Design review of a minibinder for a bacterial SAM-dependent methyltransferase

Target sequence: MNKSNCLICNKELVYFNESKKMKCYYCDKEFYSTTSCENGHYVCDICHSNDANKIIKTYLINSKEKNPFIMARSLEYHPSIKMHGPEHHFLVPAVLTTAYLNTIGEEYKKGEYLDEIEKRAKNVLGGFCGFYGACGSGIGNGIFMSVILNATPLCNEEWSLSNLITSKTLKIISDYGGPRCCKRVSNIAMETAIDFIDEYFQVKLEKEENFKCEFKEYNKECIKNRCKYFK

Starting binder, the first baseline: NREKRRKKRIRRKYIKMRINNMIKRLIKKKKKGVDIKKLAKRYAKQLKKLIKRFPKDLNDDILKLIKKLFKLIKKALK

Modelled complex:
């Protein structure tokens, strides 16, 4: 009902006398609307009401973006992506896979790969980081590697690399200490994966050099200056 | 040393996977009767980039795959 600000930039809504053709920020479909934000952002009714997995897939299927940090941030503006939550276990491998496929020119695989990532990520329950010592963003990097290499338990190198990226990610996550922050560990996972696939495959994904967290005010347990992304 | 040899083996397997994916897709699209000229032009560019990126990794197995893909691209562009 009333005066919600823009999901994307938090600016006030602007109303037009005549409807205008607008693209939805998430699904990229065109709609006629009498409103947008001051910066021209528009989110259609269907995307606005989507659950986390649905909005993640909808956005990534339509995205040509090669920078996983940009895609993750755009999705994290959506209310279904909470400050903390198991949806980040899907978010991380999903944005990495999308950036990878867009970079190497194999975008036709996105639908199949995102569906498989979703299936695997659903098995990584909330609380894995603290109760089992295996942060879901670390496991998410393993899922990313496993899907792009078609790893199975019977594979040799693909199995090894999937376990290795998980191990490296968990080590770095551990170095920061707790309490958990799904935004911090997602950013660590994306950075680790970018470096990993450059090292092993010489595939260069785009990344944001001076990335700053936009969500720290929503985190009651923020570690502040201990987090690389705080400032 | 051992870690450098492992990375080279991994990189070569990855290169083979990339080339095989292009070959498989061209064959599949041709069997469906789809015009594949745009895809073939795109794969010619990708193949050139891949060769330039990995000049020291192109062993006999990879060169055989490169020749196979190149033949498919040439047929598609005629």
């Amino acid at each position: 009902m009333n005066k919600s600000n823009c999901l994307i930039c938090n600016k006030e809504l602007v109303y037009f006398n005549e409807s205008k053709k607008m693209k939805c920020y998430y699904c990229d479909k065109e709609f006629y609307s009498t409103t947008s934000c001051e910066n021209g952002h528009y989110v259609c009714d269907i995307c606005h009401s989507n659950d986390a997995n649905k909005i993640i897939k909808t956005y990534l299927i339509n995205s040509k973006e090669k920078n996983p940090f940009i895609m993750a941030r755009s999705l994290e503006y959506h209310p279904s992506i909470k400050m903390h939550g198991p949806e980040h276990h899907f978010l991380v491998p999903a944005v990495l896979t999308t950036a990878y496929l867009n970079t190497i020119g194999e975008e036709y695989k996105k639908g199949e790969y995102l569906d498989e990532i979703e299936k695997r990520a659903k098995n990584v329950l909330g609380g894995f980081c603290g109760f089992y010592g295996a942060c879901g963003s670390g496991i998410g990097n393993g899922i990313f590697m496993s899907v792009i290499l078609n790893a199975t338990p019977l594979c040799n190198e693909e199995w090894s690399l999937s376990n290795l990226i998980t191990s490296k990610t968990l080590k770095i996550i551990s170095d920061y200490g707790g309490p958990r922050c799904c935004k911090r560990v997602s950013n660590i996972a994306m950075e680790t994966a970018i470096d990993f696939i450059d090292e092993y495959f010489q595939v260069k994904l785009e990344k944001e050099e001076n990335f700053k967290c936009e969500f720290k005010e929503y985190n009651k347990e923020c570690i502040k200056n201990r987090c690389k992304y705080f400032k | 040393n051992r870690e450098k040899r492992r990375k080279k083996r991994i990189r070569r397997k990855y290169i083979k996977m990339r080339i095989n994916n292009m070959i498989k897709r061209l064959i599949k699209k041709k069997k469906k009767g789809v015009d594949i000229k745009k895809l073939a032009k795109r794969y010619a560019k990708q193949l050139k980039k891949l060769i330039k990126r990995f000049p020291k990794d192109l062993n006999d197995d990879i060169l055989k795959l490169i020749k196979k893909l190149f033949k498919l691209i040439k047929k598609a562009l005629k």

All structures here are models, and every effect on binding is a prediction drawn from them rather than a measurement.

1. The first candidate is Y14V/N21D, both in binder helix 1. Y14 hydrogen-bonds to target Y100 and packs against F201 and V203, while N21 only grazes E106, Y108 and K109. The candidate ranks worse and is dropped. D21 forms a salt bridge with target K109, but V14 keeps only F201. Losing tyrosine's reach and hydroxyl probably outweighs the new charge pair.

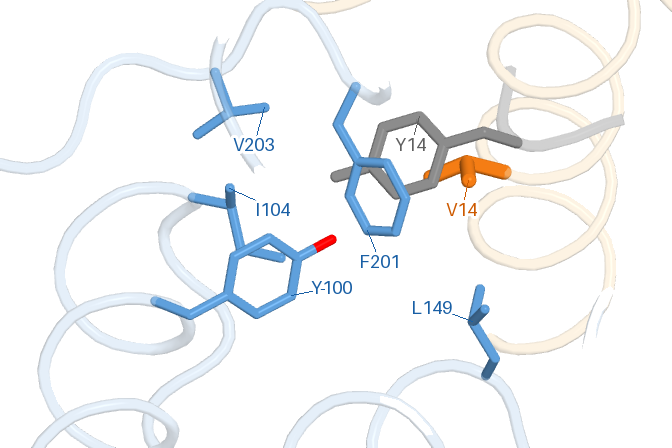
Y14V beside target Y100, F201 and V203, with the old side chain gray, the new one orange and target residues blue. The close-ups each come from a single predicted structure, whose polar contacts are dashed; a bond that most other predictions lack is treated as absent in the text.

2. K7A/K13R/Y14Q/R53G alters Y14 and three basic residues. Binder K7 lies against target Y200 and pairs with E199, K13 pairs with E158, and R53, in helix 2, rests on Q202. Predicted affinity decreases sharply, and the baseline stays. No reliable pose emerges, so the cause is uncertain, though removing so much packing surface at once is a plausible one.

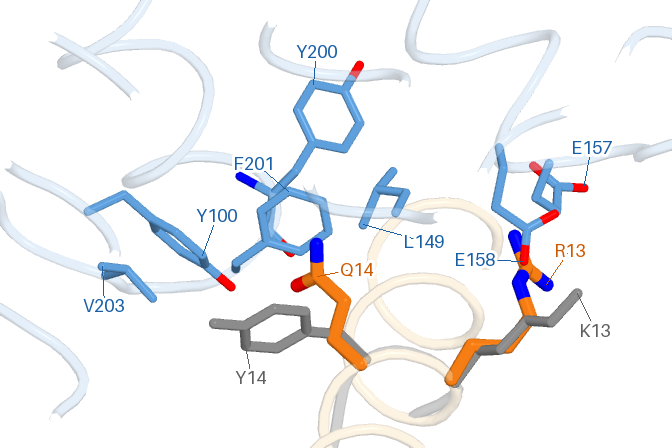
Y14Q and K13R laid over the baseline's pose, near target Y100, E158 and F201.

3. M17K/N21D puts charges at the lightly engaged N21 and at binder M17, which packs against target L149 from helix 1. The ranking is essentially unchanged, and neither mutation is kept. D21 pairs with target K109 but sits near E106, while K17 hydrogen-bonds to the I148 backbone but sits near K109. Attraction and repulsion may roughly cancel.

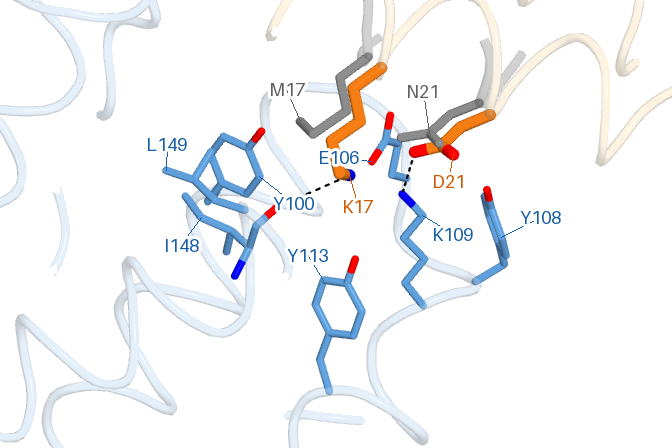
M17K and N21D among target E106, K109, I148 and L149.

4. K7Y/Q46Y replaces the binder lysine at target E199 and Y200, and a helix 2 glutamine that skims I104 and G105. The candidate is level with the baseline, which is retained. Y7 packs and hydrogen-bonds with target Y200, and Y46 covers I104 and G105. These gains appear to do no more than offset the lost E199 salt bridge and reduced packing by binder I10 and R11.

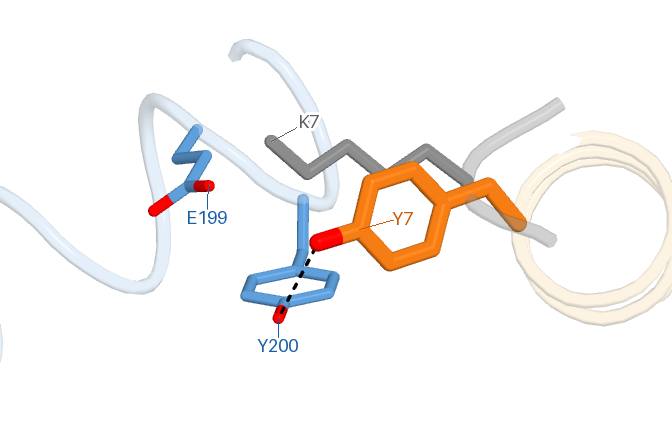
K7Y next to target E199 and Y200.

5. M17L/N21R/R42M/Q46M spans both binder helices. M17 contacts target L149, R42 in helix 2 forms a salt bridge with E107, and N21 and Q46 make only glancing contact. The result is a predicted loss, so the baseline stands. L17 keeps L149, while M42 and M46 settle on target Y108 and E106. R21 hydrogen-bonds to Y113 and the I148 backbone but brings positive charge close to K109, which may be part of the cost.

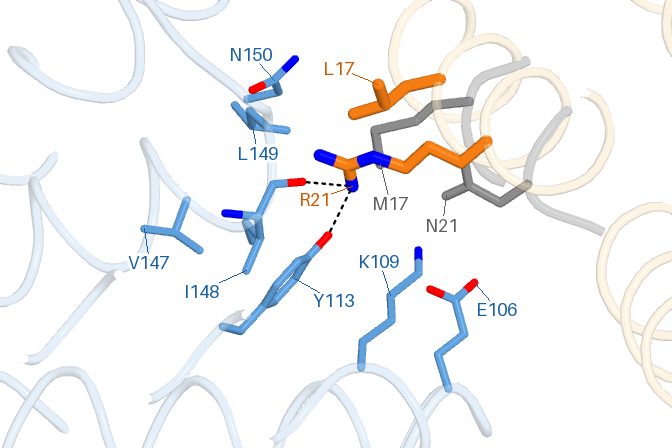
N21R and M17L near target K109, Y113, I148 and L149.

6. E3Y/R25I changes binder E3, at the fringe of target Y200, and R25, which lies on Y108 from farther along helix 1. This pair is inferior by the score and is set aside. Y3 hydrogen-bonds to target E199 and I25 still packs on Y108. Binder Y43 gains contact with Y108, while R42 loses E107. These mixed changes offer no clear explanation.

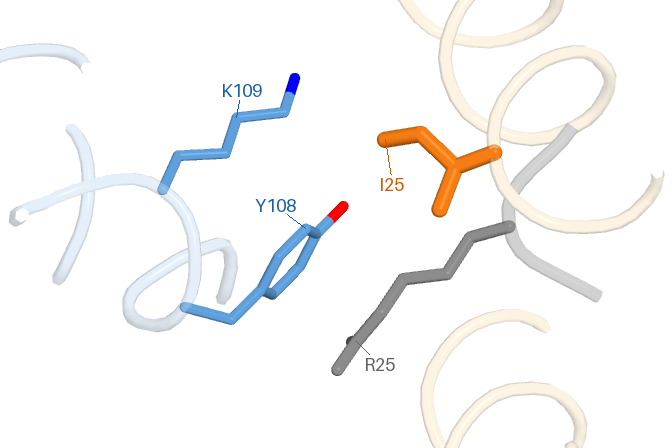
R25I beside target Y108 and K109.

7. M17E/R25A replaces the binder side chains resting on target L149 and Y108. A large predicted loss follows, and the baseline holds. The model finds no dependable pose. Glutamate may be poorly suited to a spot near target L149 and the acidic E158, and alanine is probably too short to reach Y108.

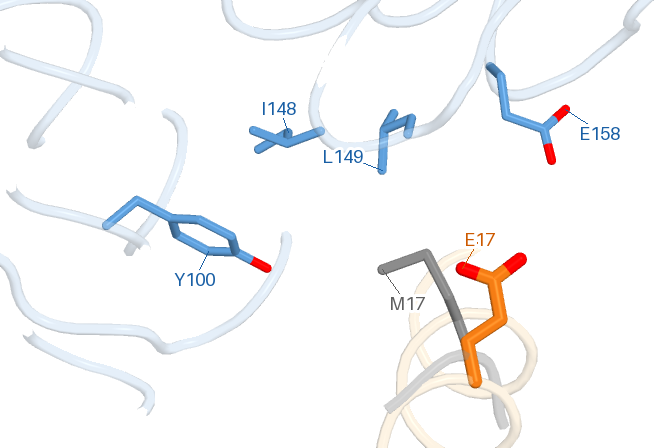
M17E with target I148, L149 and E158.

8. K13M/Y43F/R53M/F54Y changes the binder lysine paired with target E158 and three helix 2 residues. Y43 brushes target Y108, R53 packs against Q202, and F54 against F201 and Q202. The candidate ranks better and becomes the baseline. M13 lies along target E157 and E158, Y54 hydrogen-bonds to the F201 backbone, and F43 and M53 touch the target only lightly. Methionine's fit against the glutamate stems and the new hydroxyl bond could both help, but neither is tested alone.

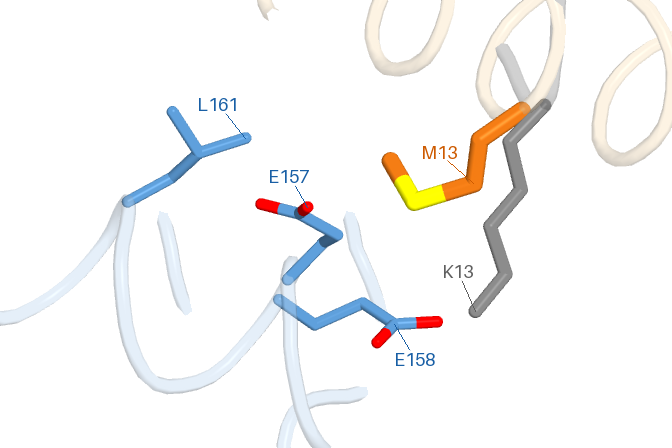
K13M alongside target E157, E158 and L161.

9. In R18K/Y54W, the outgoing helix 1 arginine packs against target I104 and pairs with E106, and the outgoing tyrosine bonds to the F201 backbone. Predicted affinity decreases, and both mutations are discarded. K18 keeps the salt bridge but loses I104. W54 packs on target F201 and Q202 and hydrogen-bonds to Q202, giving up the F201 backbone bond. Charge and bulk alone seem not to reproduce the earlier fit.

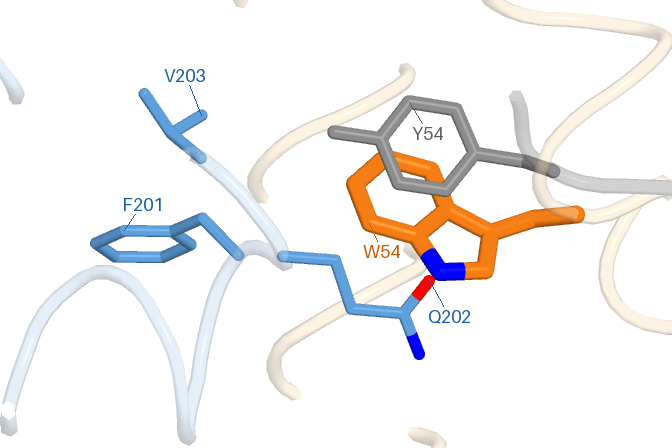
Y54W against target F201, Q202 and V203.

10. M17K/P55K places lysines at binder M17, still on target L149, and at P55, a helix 2 residue with no lasting target contact. It yields a predicted gain, and both are carried forward. K17 packs against target L149, hydrogen-bonds to its backbone and pairs with E158, while K55 makes no steady contact. In candidate 3, K17 sat near K109 instead. The intervening K13M may have freed E158 for it, although P55K could also contribute.

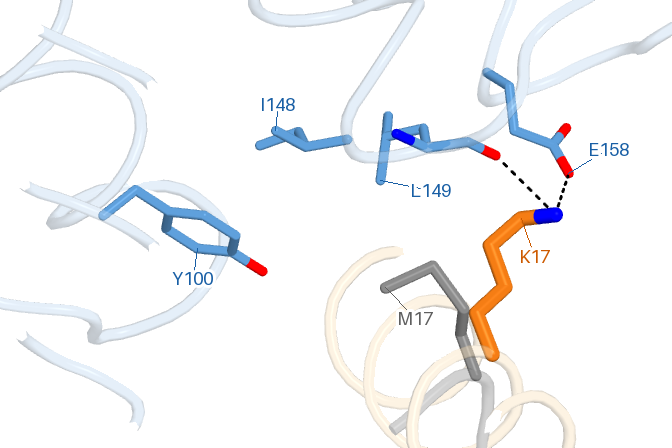
M17K near target I148, L149 and E158.

11. R11E/R18V removes two helix 1 arginines. Binder R11 rests on target Q202, and R18 engages I104 and E106. The candidate ranks far worse and is not kept. With no trustworthy pose, the reason is conjecture: valine cannot pair with target E106, and glutamate adds negative charge facing a largely acidic surface.

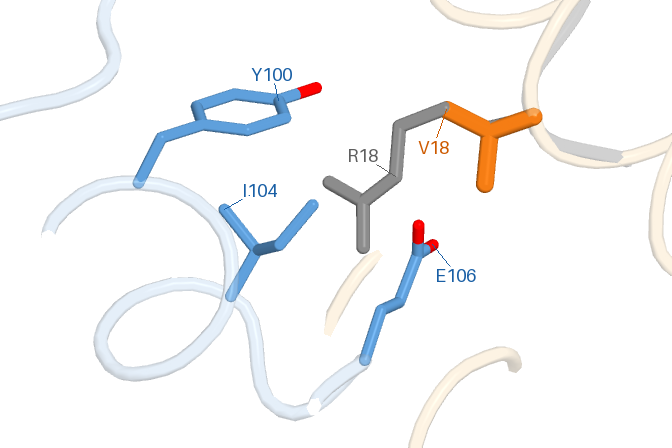
R18V superposed on the baseline's pose, with target Y100, I104 and E106.

12. Y14M/R25D changes the binder tyrosine set among target Y100, F201 and V203, and the arginine that now lies over Y108 and K109 and pairs with E112. It is far inferior by the score, leaving the baseline in place. Like valine earlier, M14 retains only F201. D25 hydrogen-bonds to target Y108 but gives up the packing and the salt bridge. Both positions probably suffer, and the shared loss of Y100 points again to tyrosine's value.

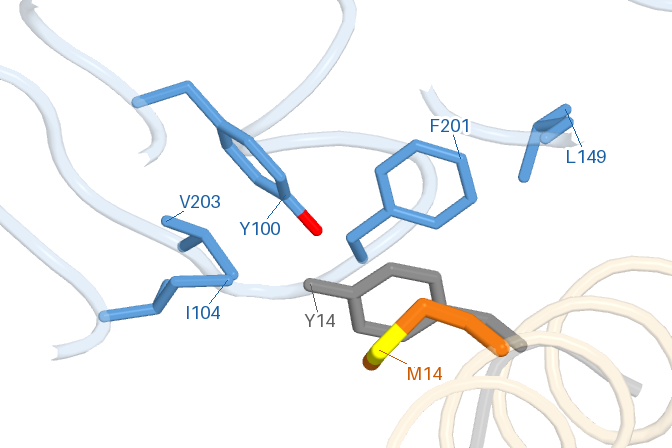
Y14M amid target Y100, F201 and V203.

13. M13H/R18Q puts neutral polar side chains where binder M13 packs against target E158 and R18 meets I104 and E106. Predicted affinity decreases steeply, and the baseline is unchanged. No convincing pose is available to inspect. Glutamine cannot form the E106 salt bridge, which fits the similar result with R18V, though histidine may share responsibility.

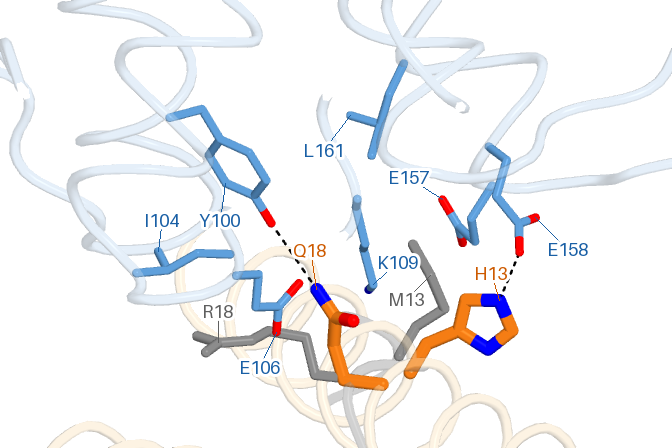
R18Q and M13H near target I104, E106, E157 and E158.

14. N21D/L39P alters binder N21, now hydrogen-bonded to target K109, and L39, a helix 2 residue without steady target contact. Predicted affinity increases, making this the new baseline. D21 turns the K109 contact into a salt bridge, while P39 stays off the interface. The charge pair is the visible explanation, but an indirect effect of proline is possible. N21D brought no net gain in candidates 1 and 3, so context appears to matter.

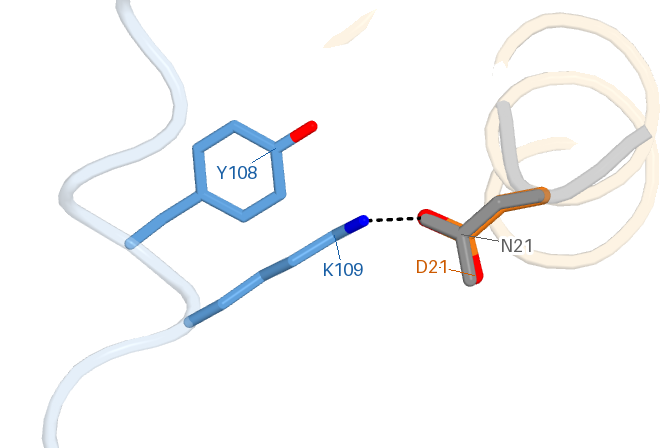
N21D next to target Y108 and K109.

15. I10F/R18W introduces aromatic rings into helix 1. Binder I10 nestles among target E157, L161, Y200 and F201, while R18 packs against I104, bonds to its backbone and pairs with E106. The candidate ranks worse and is dropped. F10 loses F201, and W18 contacts I104 and E106 without a salt bridge. Binder R6 also loses its bonds to target E157 and S160, suggesting that the larger side chains disturb the seating of the helix.

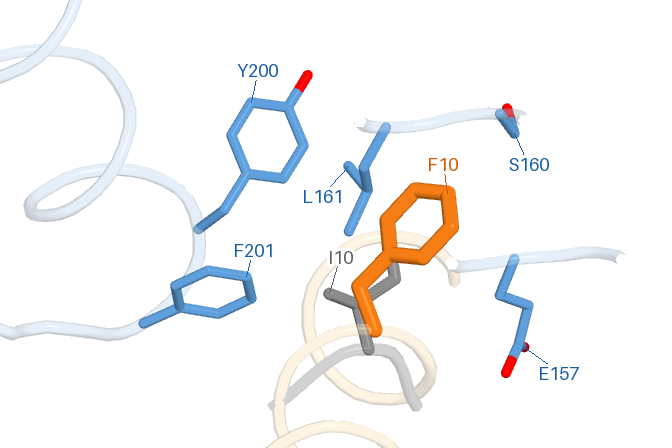
I10F among target E157, L161, Y200 and F201.

16. R11S/R42D shortens binder R11, now packed on target F201 and Q202, and R42, now on Y108. The baseline is retained after a predicted loss. S11 hydrogen-bonds to Q202, and D42 has no persistent target contact. A small polar contact probably cannot make up for the packing lost at both sites.

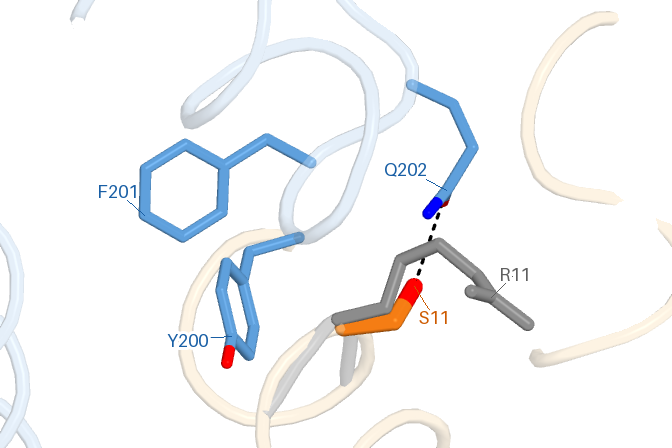
R11S near target Y200, F201 and Q202.

17. R42T/Q46N changes neighboring turns of binder helix 2, where R42 lies on target Y108 and Q46 hydrogen-bonds to E106 and Y108. This candidate is superior by the score and is adopted. T42 preserves the Y108 packing that aspartate lost, and N46 hydrogen-bonds to the target G105 backbone. Compact side chains may fit this edge with less loss of flexibility, although the contacts do not settle which mutation helps.

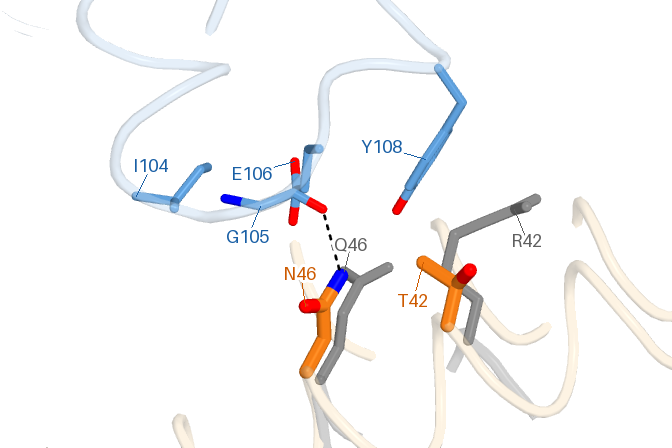
Q46N and R42T beside target G105, E106 and Y108.

Candidate 17 is the best design overall, ranking far better than the start with a confidently predicted interface. It carries K13M/M17K/N21D/L39P/R42T/Y43F/Q46N/R53M/F54Y/P55K.

Final binder: NREKRRKKRIRRMYIKKRINDMIKRLIKKKKKGVDIKKPAKTFAKNLKKLIKMYKKDLNDDILKLIKKLFKLIKKALK

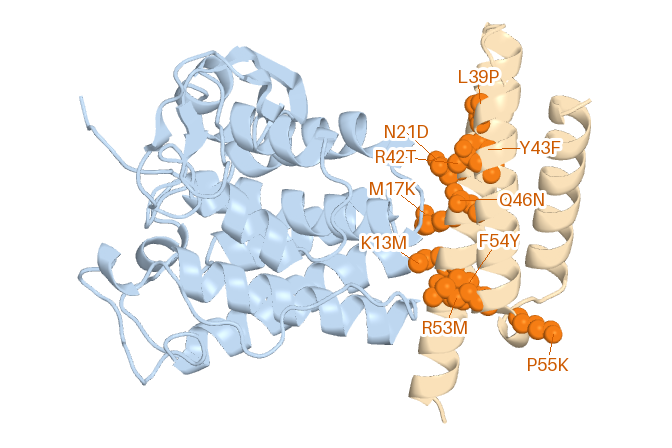
The final complex, with the target pale blue, the binder pale orange and side chains that differ from the start as orange spheres.

The predictions favor a binder whose first helix sets I10 against target L161, Y200 and F201, and Y14 against Y100, F201 and V203. Around that nonpolar center, they favor long basic side chains that reach the target's acids: binder R6 to E157, K7 to E199, K17 to E158, R18 to E106 and R25 to E112. Most of these also pack against the target, as binder R11 does on Q202. Binder position 13 accepts methionine along the glutamate stems, and position 21 suits aspartate opposite target K109. On helix 2, the preferred set has T42 and F43 on target Y108, M53 on Q202, and N46 and Y54 bonding to the backbone of G105 and F201.

The predictions argue against replacing binder Y14, R18 or R25, since every candidate that does so ranks worse. They also disfavor acids at binder positions 11, 17, 25 and 42, arginine at 21, and larger rings at 10 and 54. Because every mutation is tested alongside others, these preferences remain inferences, strongest where several candidates agree.